Side-chain swaps in a minibinder for a Parabasalia RanBP1 domain protein

Our target was a RanBP1 domain containing protein from Parabasalia: MSISSESNEPLPEEFPPIAEVPNADTDEEELFANKAILFIFNREKNEWIDRGTGELKILKNPDTGYVRIIMRQNQTYVVRANHQIPYLGSLHVLDETNREFSWTAYDFTDTKEPENREMFAVRFSLPDIATAFKTAFEAGQAANKELMDN

The starting binder had 68 residues: MMSKAEIRRRARRALEESGRMSDEELFDELSDVRDAIAALGEDADAEIREQGRRLKELTREAFTGESR

The site was a face of target strands and neighboring loops. From the binder's second helix, Phe27 lay against target Ala36, Ile37 and Arg123 through Ser125, while Asp23, Asp32, Arg34 and Asp35 formed salt bridges. The third helix and the loop after it covered target Ile37, Phe39 and Trp48. Computation, not experiment, lay behind every structure and every effect on binding here.

Consider first p.Arg34Gln with p.Thr64Ile, which were predicted to worsen binding. Binder Arg34 had paired with target Asp50, and Thr64 had rested on target Phe39 and Trp48. Losing the charge may have hurt, but the mutant could not be placed reliably, so the starting binder remained the working design.

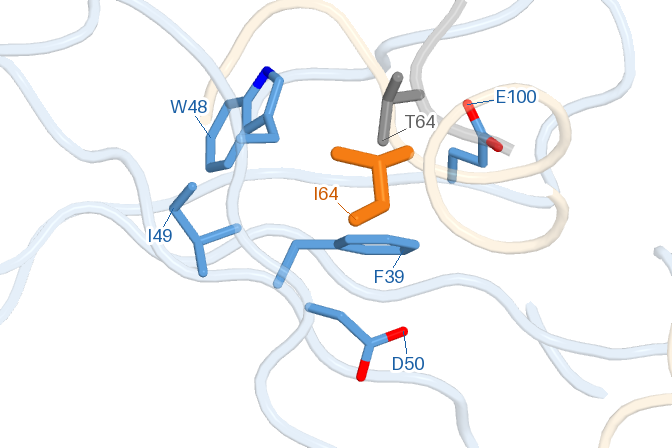
Here p.Thr64Ile is overlaid on the earlier pose, old side chain gray and new orange, with target residues including Phe39 and Trp48 in blue. Here and below, any dashes link polar atoms that lie close in one sampled model; the discussion ignores those that don't recur across predictions.

As for p.Phe27Tyr, this mutant was predicted to bind more loosely and was dropped. Its position was uncertain, but the snug site around binder Phe27 may have had no room for an added hydroxyl.

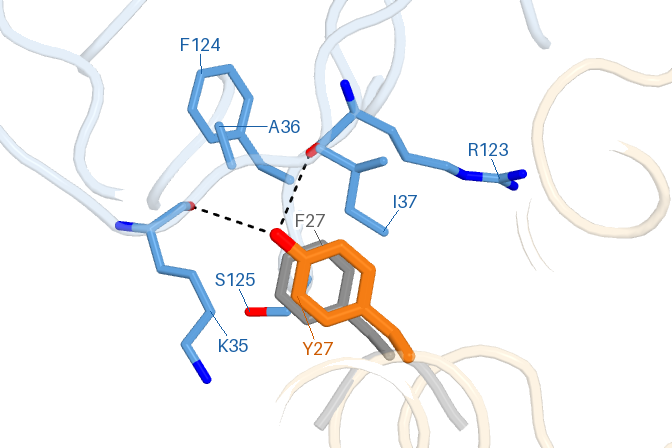
The swap p.Phe27Tyr appears beside target Ala36, Ile37 and Arg123.

Against the working design, p.Phe27Tyr, p.Arg34Asn and p.Gly65Arg together lost on computed binding. They repeated the tyrosine, removed the charge facing target Asp50, and enlarged a glycine near target Glu100. No dependable structure emerged to apportion the blame.

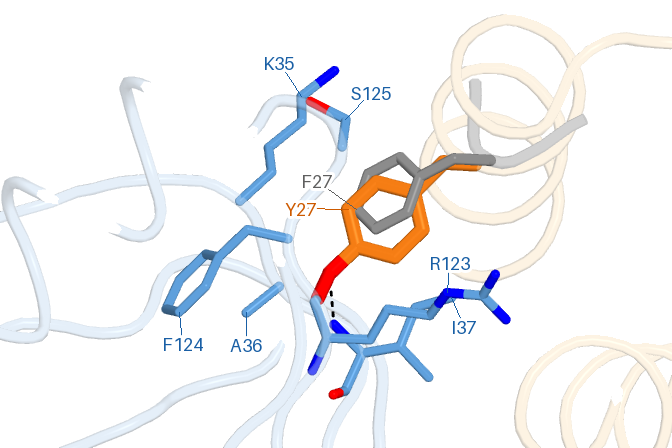
Target Ile37, Phe124 and Ser125 surround p.Phe27Tyr.

Probably, by the prediction, p.Glu24Asp, p.Asp28Glu and p.Ala38Gly left the binder holding less tightly. Binder Glu24 had leaned on target Leu126, while the other two had only grazed target Ser125 and Gln75. The new contacts were unresolved, though glycine may have destabilized the helix.

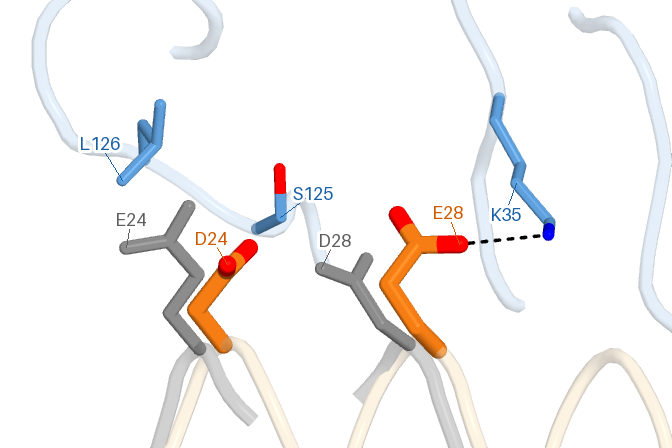
The swaps p.Glu24Asp and p.Asp28Glu appear with target Lys35, Ser125 and Leu126.

Note next p.Ser31Phe, p.Arg60Tyr and p.Phe63Ile, which improved predicted affinity and entered the working design. Binder position 31 traded a hydrogen bond to target Lys35 for a ring spread over target Lys35, Ala36, Thr53 and Gly54. Position 60 gave up its salt bridge to target Glu47, and Ile63 kept the old ring's partners while adding target Glu100. Elsewhere, binder Asp23 and Asp35 lost salt bridges to target Arg123 and Lys35. Broader packing plausibly outweighed those losses, but no single swap could take the credit.

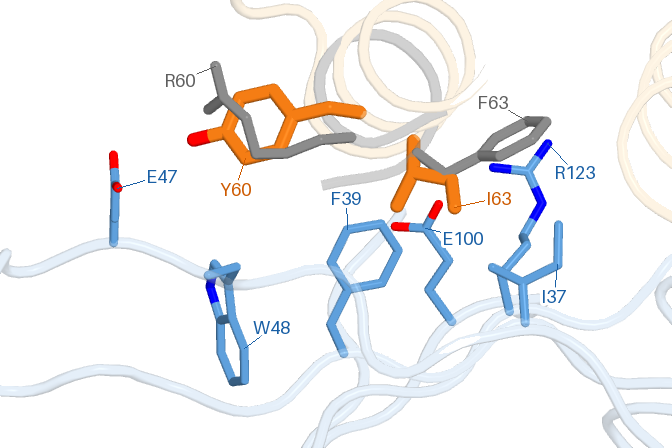
The swaps p.Phe63Ile and p.Arg60Tyr are shown with target Phe39, Glu47, Trp48 and Glu100.

In this binder, p.Asp35Glu greatly boosted modelled binding, and it was kept. The aspartate had hydrogen-bonded to target Asn74. Glutamate, a methylene longer, also bonded to target Thr53 and Gln73 and to the backbone of Gly54 and Asn74. The charge was unchanged, so reach seemed to be what mattered.

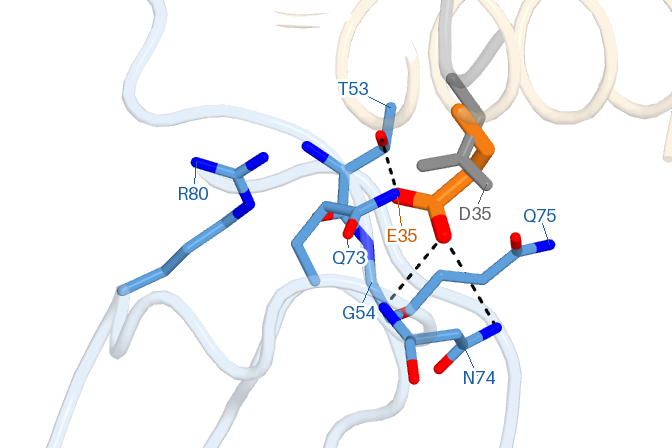
Target Thr53, Gly54, Gln73 and Asn74 frame p.Asp35Glu.

Consider p.Ala38Val, p.Lys56Tyr and p.Ile63Leu, which were predicted to worsen binding sharply and were discarded. Binder Tyr56 bonded to the backbone of target Trp48 and Asp50, but Val38 only brushed target Gln73, where alanine had packed, and Leu63 shifted from target Arg123 toward Trp48 and Glu100. Binder Glu35 also lost hydrogen bonds to target Thr53 and the Asn74 backbone, which may have outweighed the gains.

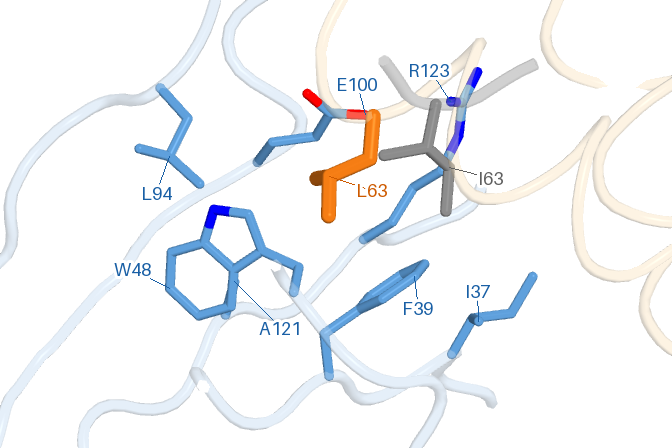
The swap p.Ile63Leu sits among target Phe39, Trp48, Glu100 and Arg123.

With p.Thr64Ser, the binder was expected to hold the target more loosely, so threonine stayed. It had no lasting contact at this stage, and serine merely skimmed target Glu100. The contacts did not explain the result.

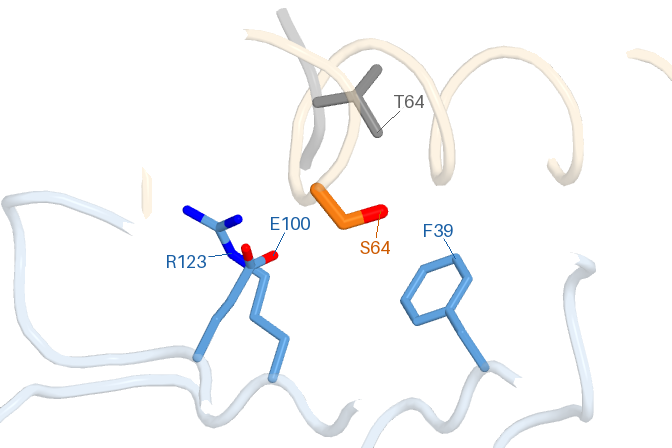
The swap p.Thr64Ser appears with target Phe39, Glu100 and Arg123.

Against the working design, p.Phe31Asn with p.Ile63Phe lost heavily on predicted binding. Binder Asn31 bonded to the backbone of target Ala36 but covered less surface than the ring had. Binder Phe63 met target Arg123 without isoleucine's packing on Phe39, and binder Asp23 stopped resting on target Arg99. Thinner packing was a plausible cause.

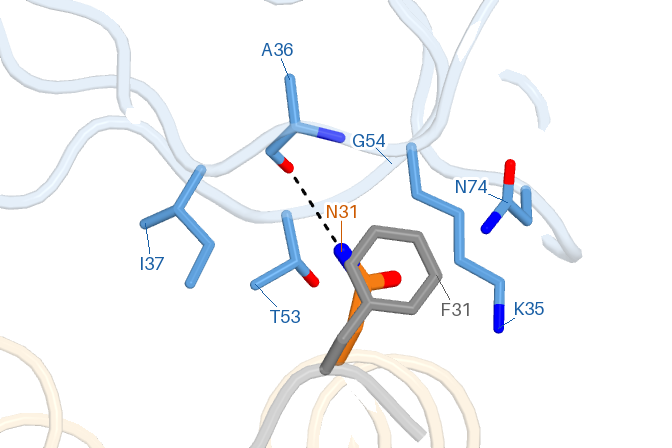
Target Lys35, Ala36, Thr53 and Gly54 surround p.Phe31Asn.

By the calculation, p.Phe27Val probably left the binder attached far less tightly. No trustworthy arrangement was found, but a short, branched valine presumably could not span target Lys35 through Ile37 and Arg123 through Ser125 as the ring had.

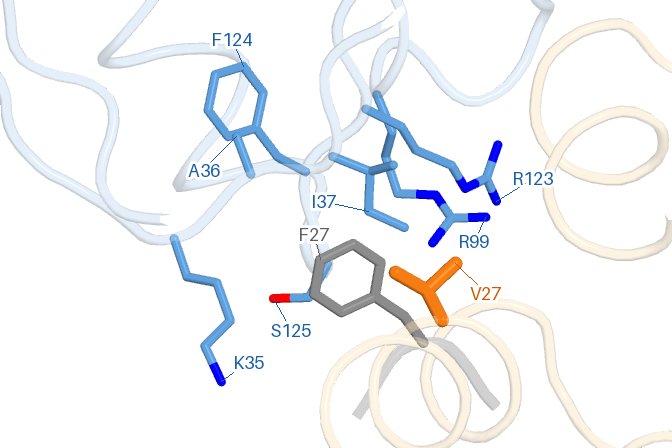
The swap p.Phe27Val is shown with target Ala36, Ile37, Arg123 and Phe124.

Note then p.Asp23Val with p.Lys56Phe, which greatly weakened computed affinity. Valine removed the charge that had paired with target Arg99, and phenylalanine replaced a lysine near target Asp50. Both may have spoiled the charge matching, though the mutant's placement was unsettled.

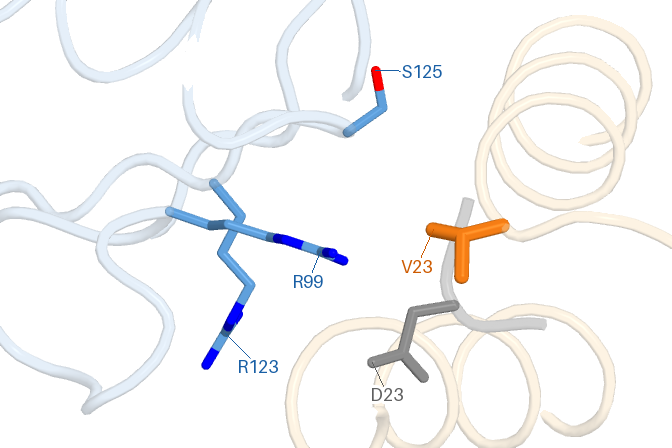
Target Arg99, Arg123 and Ser125 accompany p.Asp23Val.

In this binder, p.Phe27Gln with p.Glu35Arg steeply reduced predicted binding and gave no reliable complex. One swap removed the ring lying across the target's strands, and the other reversed the charge beside target Thr53 and Gln73. Either might have sufficed.

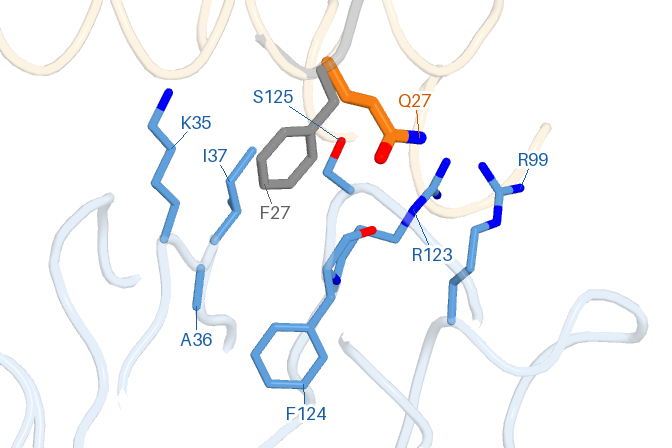
Overlaid on the earlier pose, p.Phe27Gln appears with target Ile37, Arg123 and Phe124.

Consider p.Phe27Arg, which was expected to make binding much worse. Its contacts could not be established, but it would have put a positive charge near target Lys35 and Arg123, where a nonpolar ring had fitted. The working design again stood unchanged.

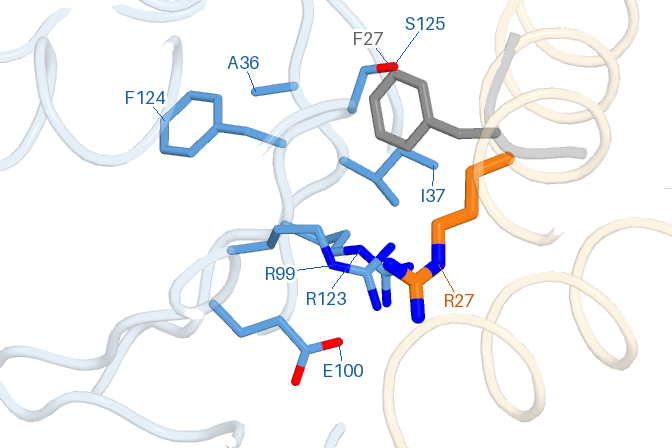
Overlaid on the earlier pose, p.Phe27Arg appears with target Ala36, Ile37 and Arg123.

As for p.Ile63Phe with p.Glu66Leu, this mutant was predicted to bind more tightly and became the working design. Binder Phe63 kept target Phe39 and Arg123 and added Glu100, Ala121 and Val122. Binder Leu66 settled onto target Phe39, Trp48 and Ala121, where glutamate had made no stable contact, and binder Asp28 gained a hydrogen bond to target Ser125. Since Phe63 had also appeared in a losing mutant, its value may have depended on its company.

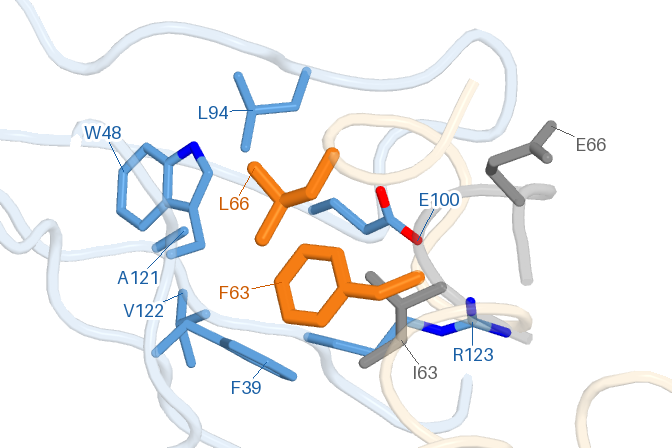
The swaps p.Ile63Phe and p.Glu66Leu face target Phe39, Trp48, Ala121 and Arg123.

Against the working design, p.Glu35Leu lost by a wide margin on modelled binding. Leucine only grazed target Thr53 and Gln73, and glutamate's hydrogen bonds vanished, as did the bond from binder Asp28 to target Ser125. This polar patch apparently needed a hydrogen-bond acceptor.

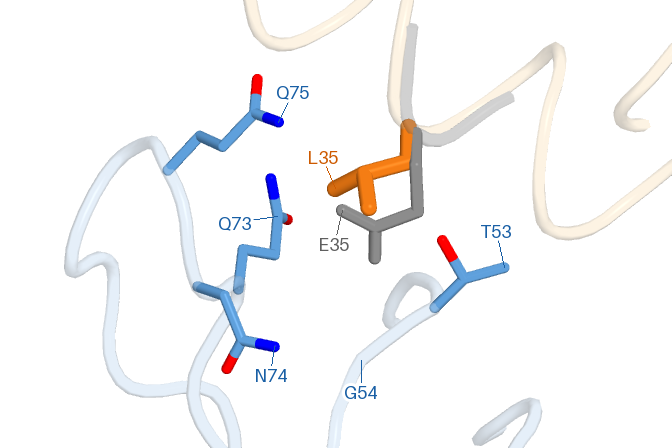
Target Thr53, Gln73, Asn74 and Gln75 frame p.Glu35Leu.

Probably, in the prediction, p.Phe27Gln, p.Phe31Gln and p.Glu35Tyr left the binder holding far less tightly. There was no credible structure to inspect, but the second helix had lost both phenylalanines and the glutamate facing target Gln73, which likely removed much of its grip.

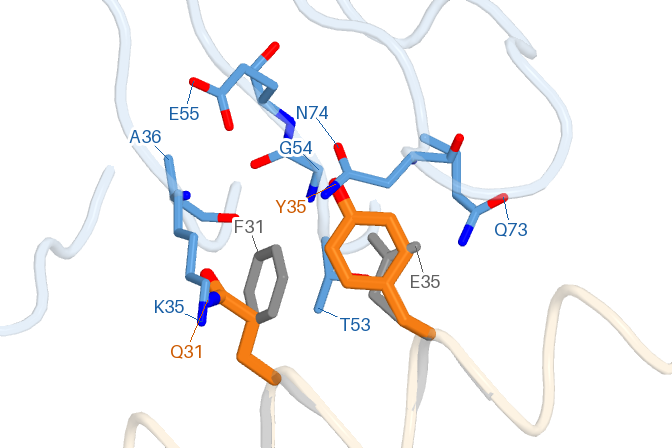
Overlaid on the earlier pose, p.Glu35Tyr and p.Phe31Gln appear with target Lys35, Thr53 and Gln73.

The best design overall therefore carried p.Ser31Phe, p.Asp35Glu, p.Arg60Tyr and p.Glu66Leu, with position 63 back at phenylalanine. It was predicted to bind far better than the start, through a confidently modelled interface: MMSKAEIRRRARRALEESGRMSDEELFDELFDVREAIAALGEDADAEIREQGRRLKELTYEAFTGLSR

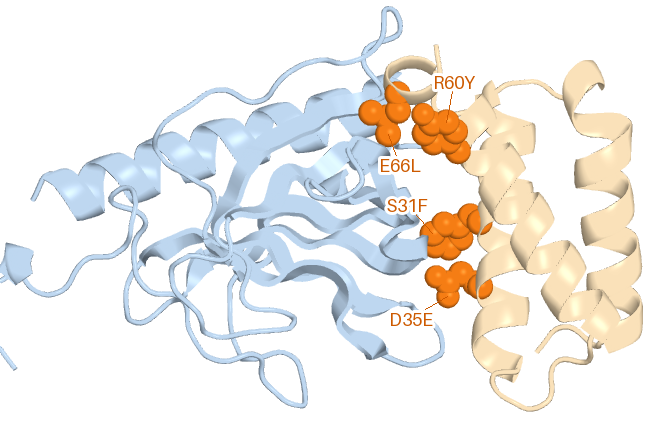
The final complex shows the target in pale blue, the binder in pale orange, and side chains that differ from the start as orange spheres.

So what did this target want? Most clearly, the predictions favored phenylalanine at binder position 27, across the target's strands, and glutamate at 35, long enough to hydrogen-bond with target Thr53 and the stretch from Gln73 to Gln75. From combined swaps, and so less certainly, they favored a ring at binder position 31, nonpolar Phe63 and Leu66 around target Phe39, and binder Asp23 and Arg34 opposite target Arg99 and Asp50. They argued against tyrosine, valine or arginine at binder position 27, a shorter acid or leucine at 35, and serine at 64.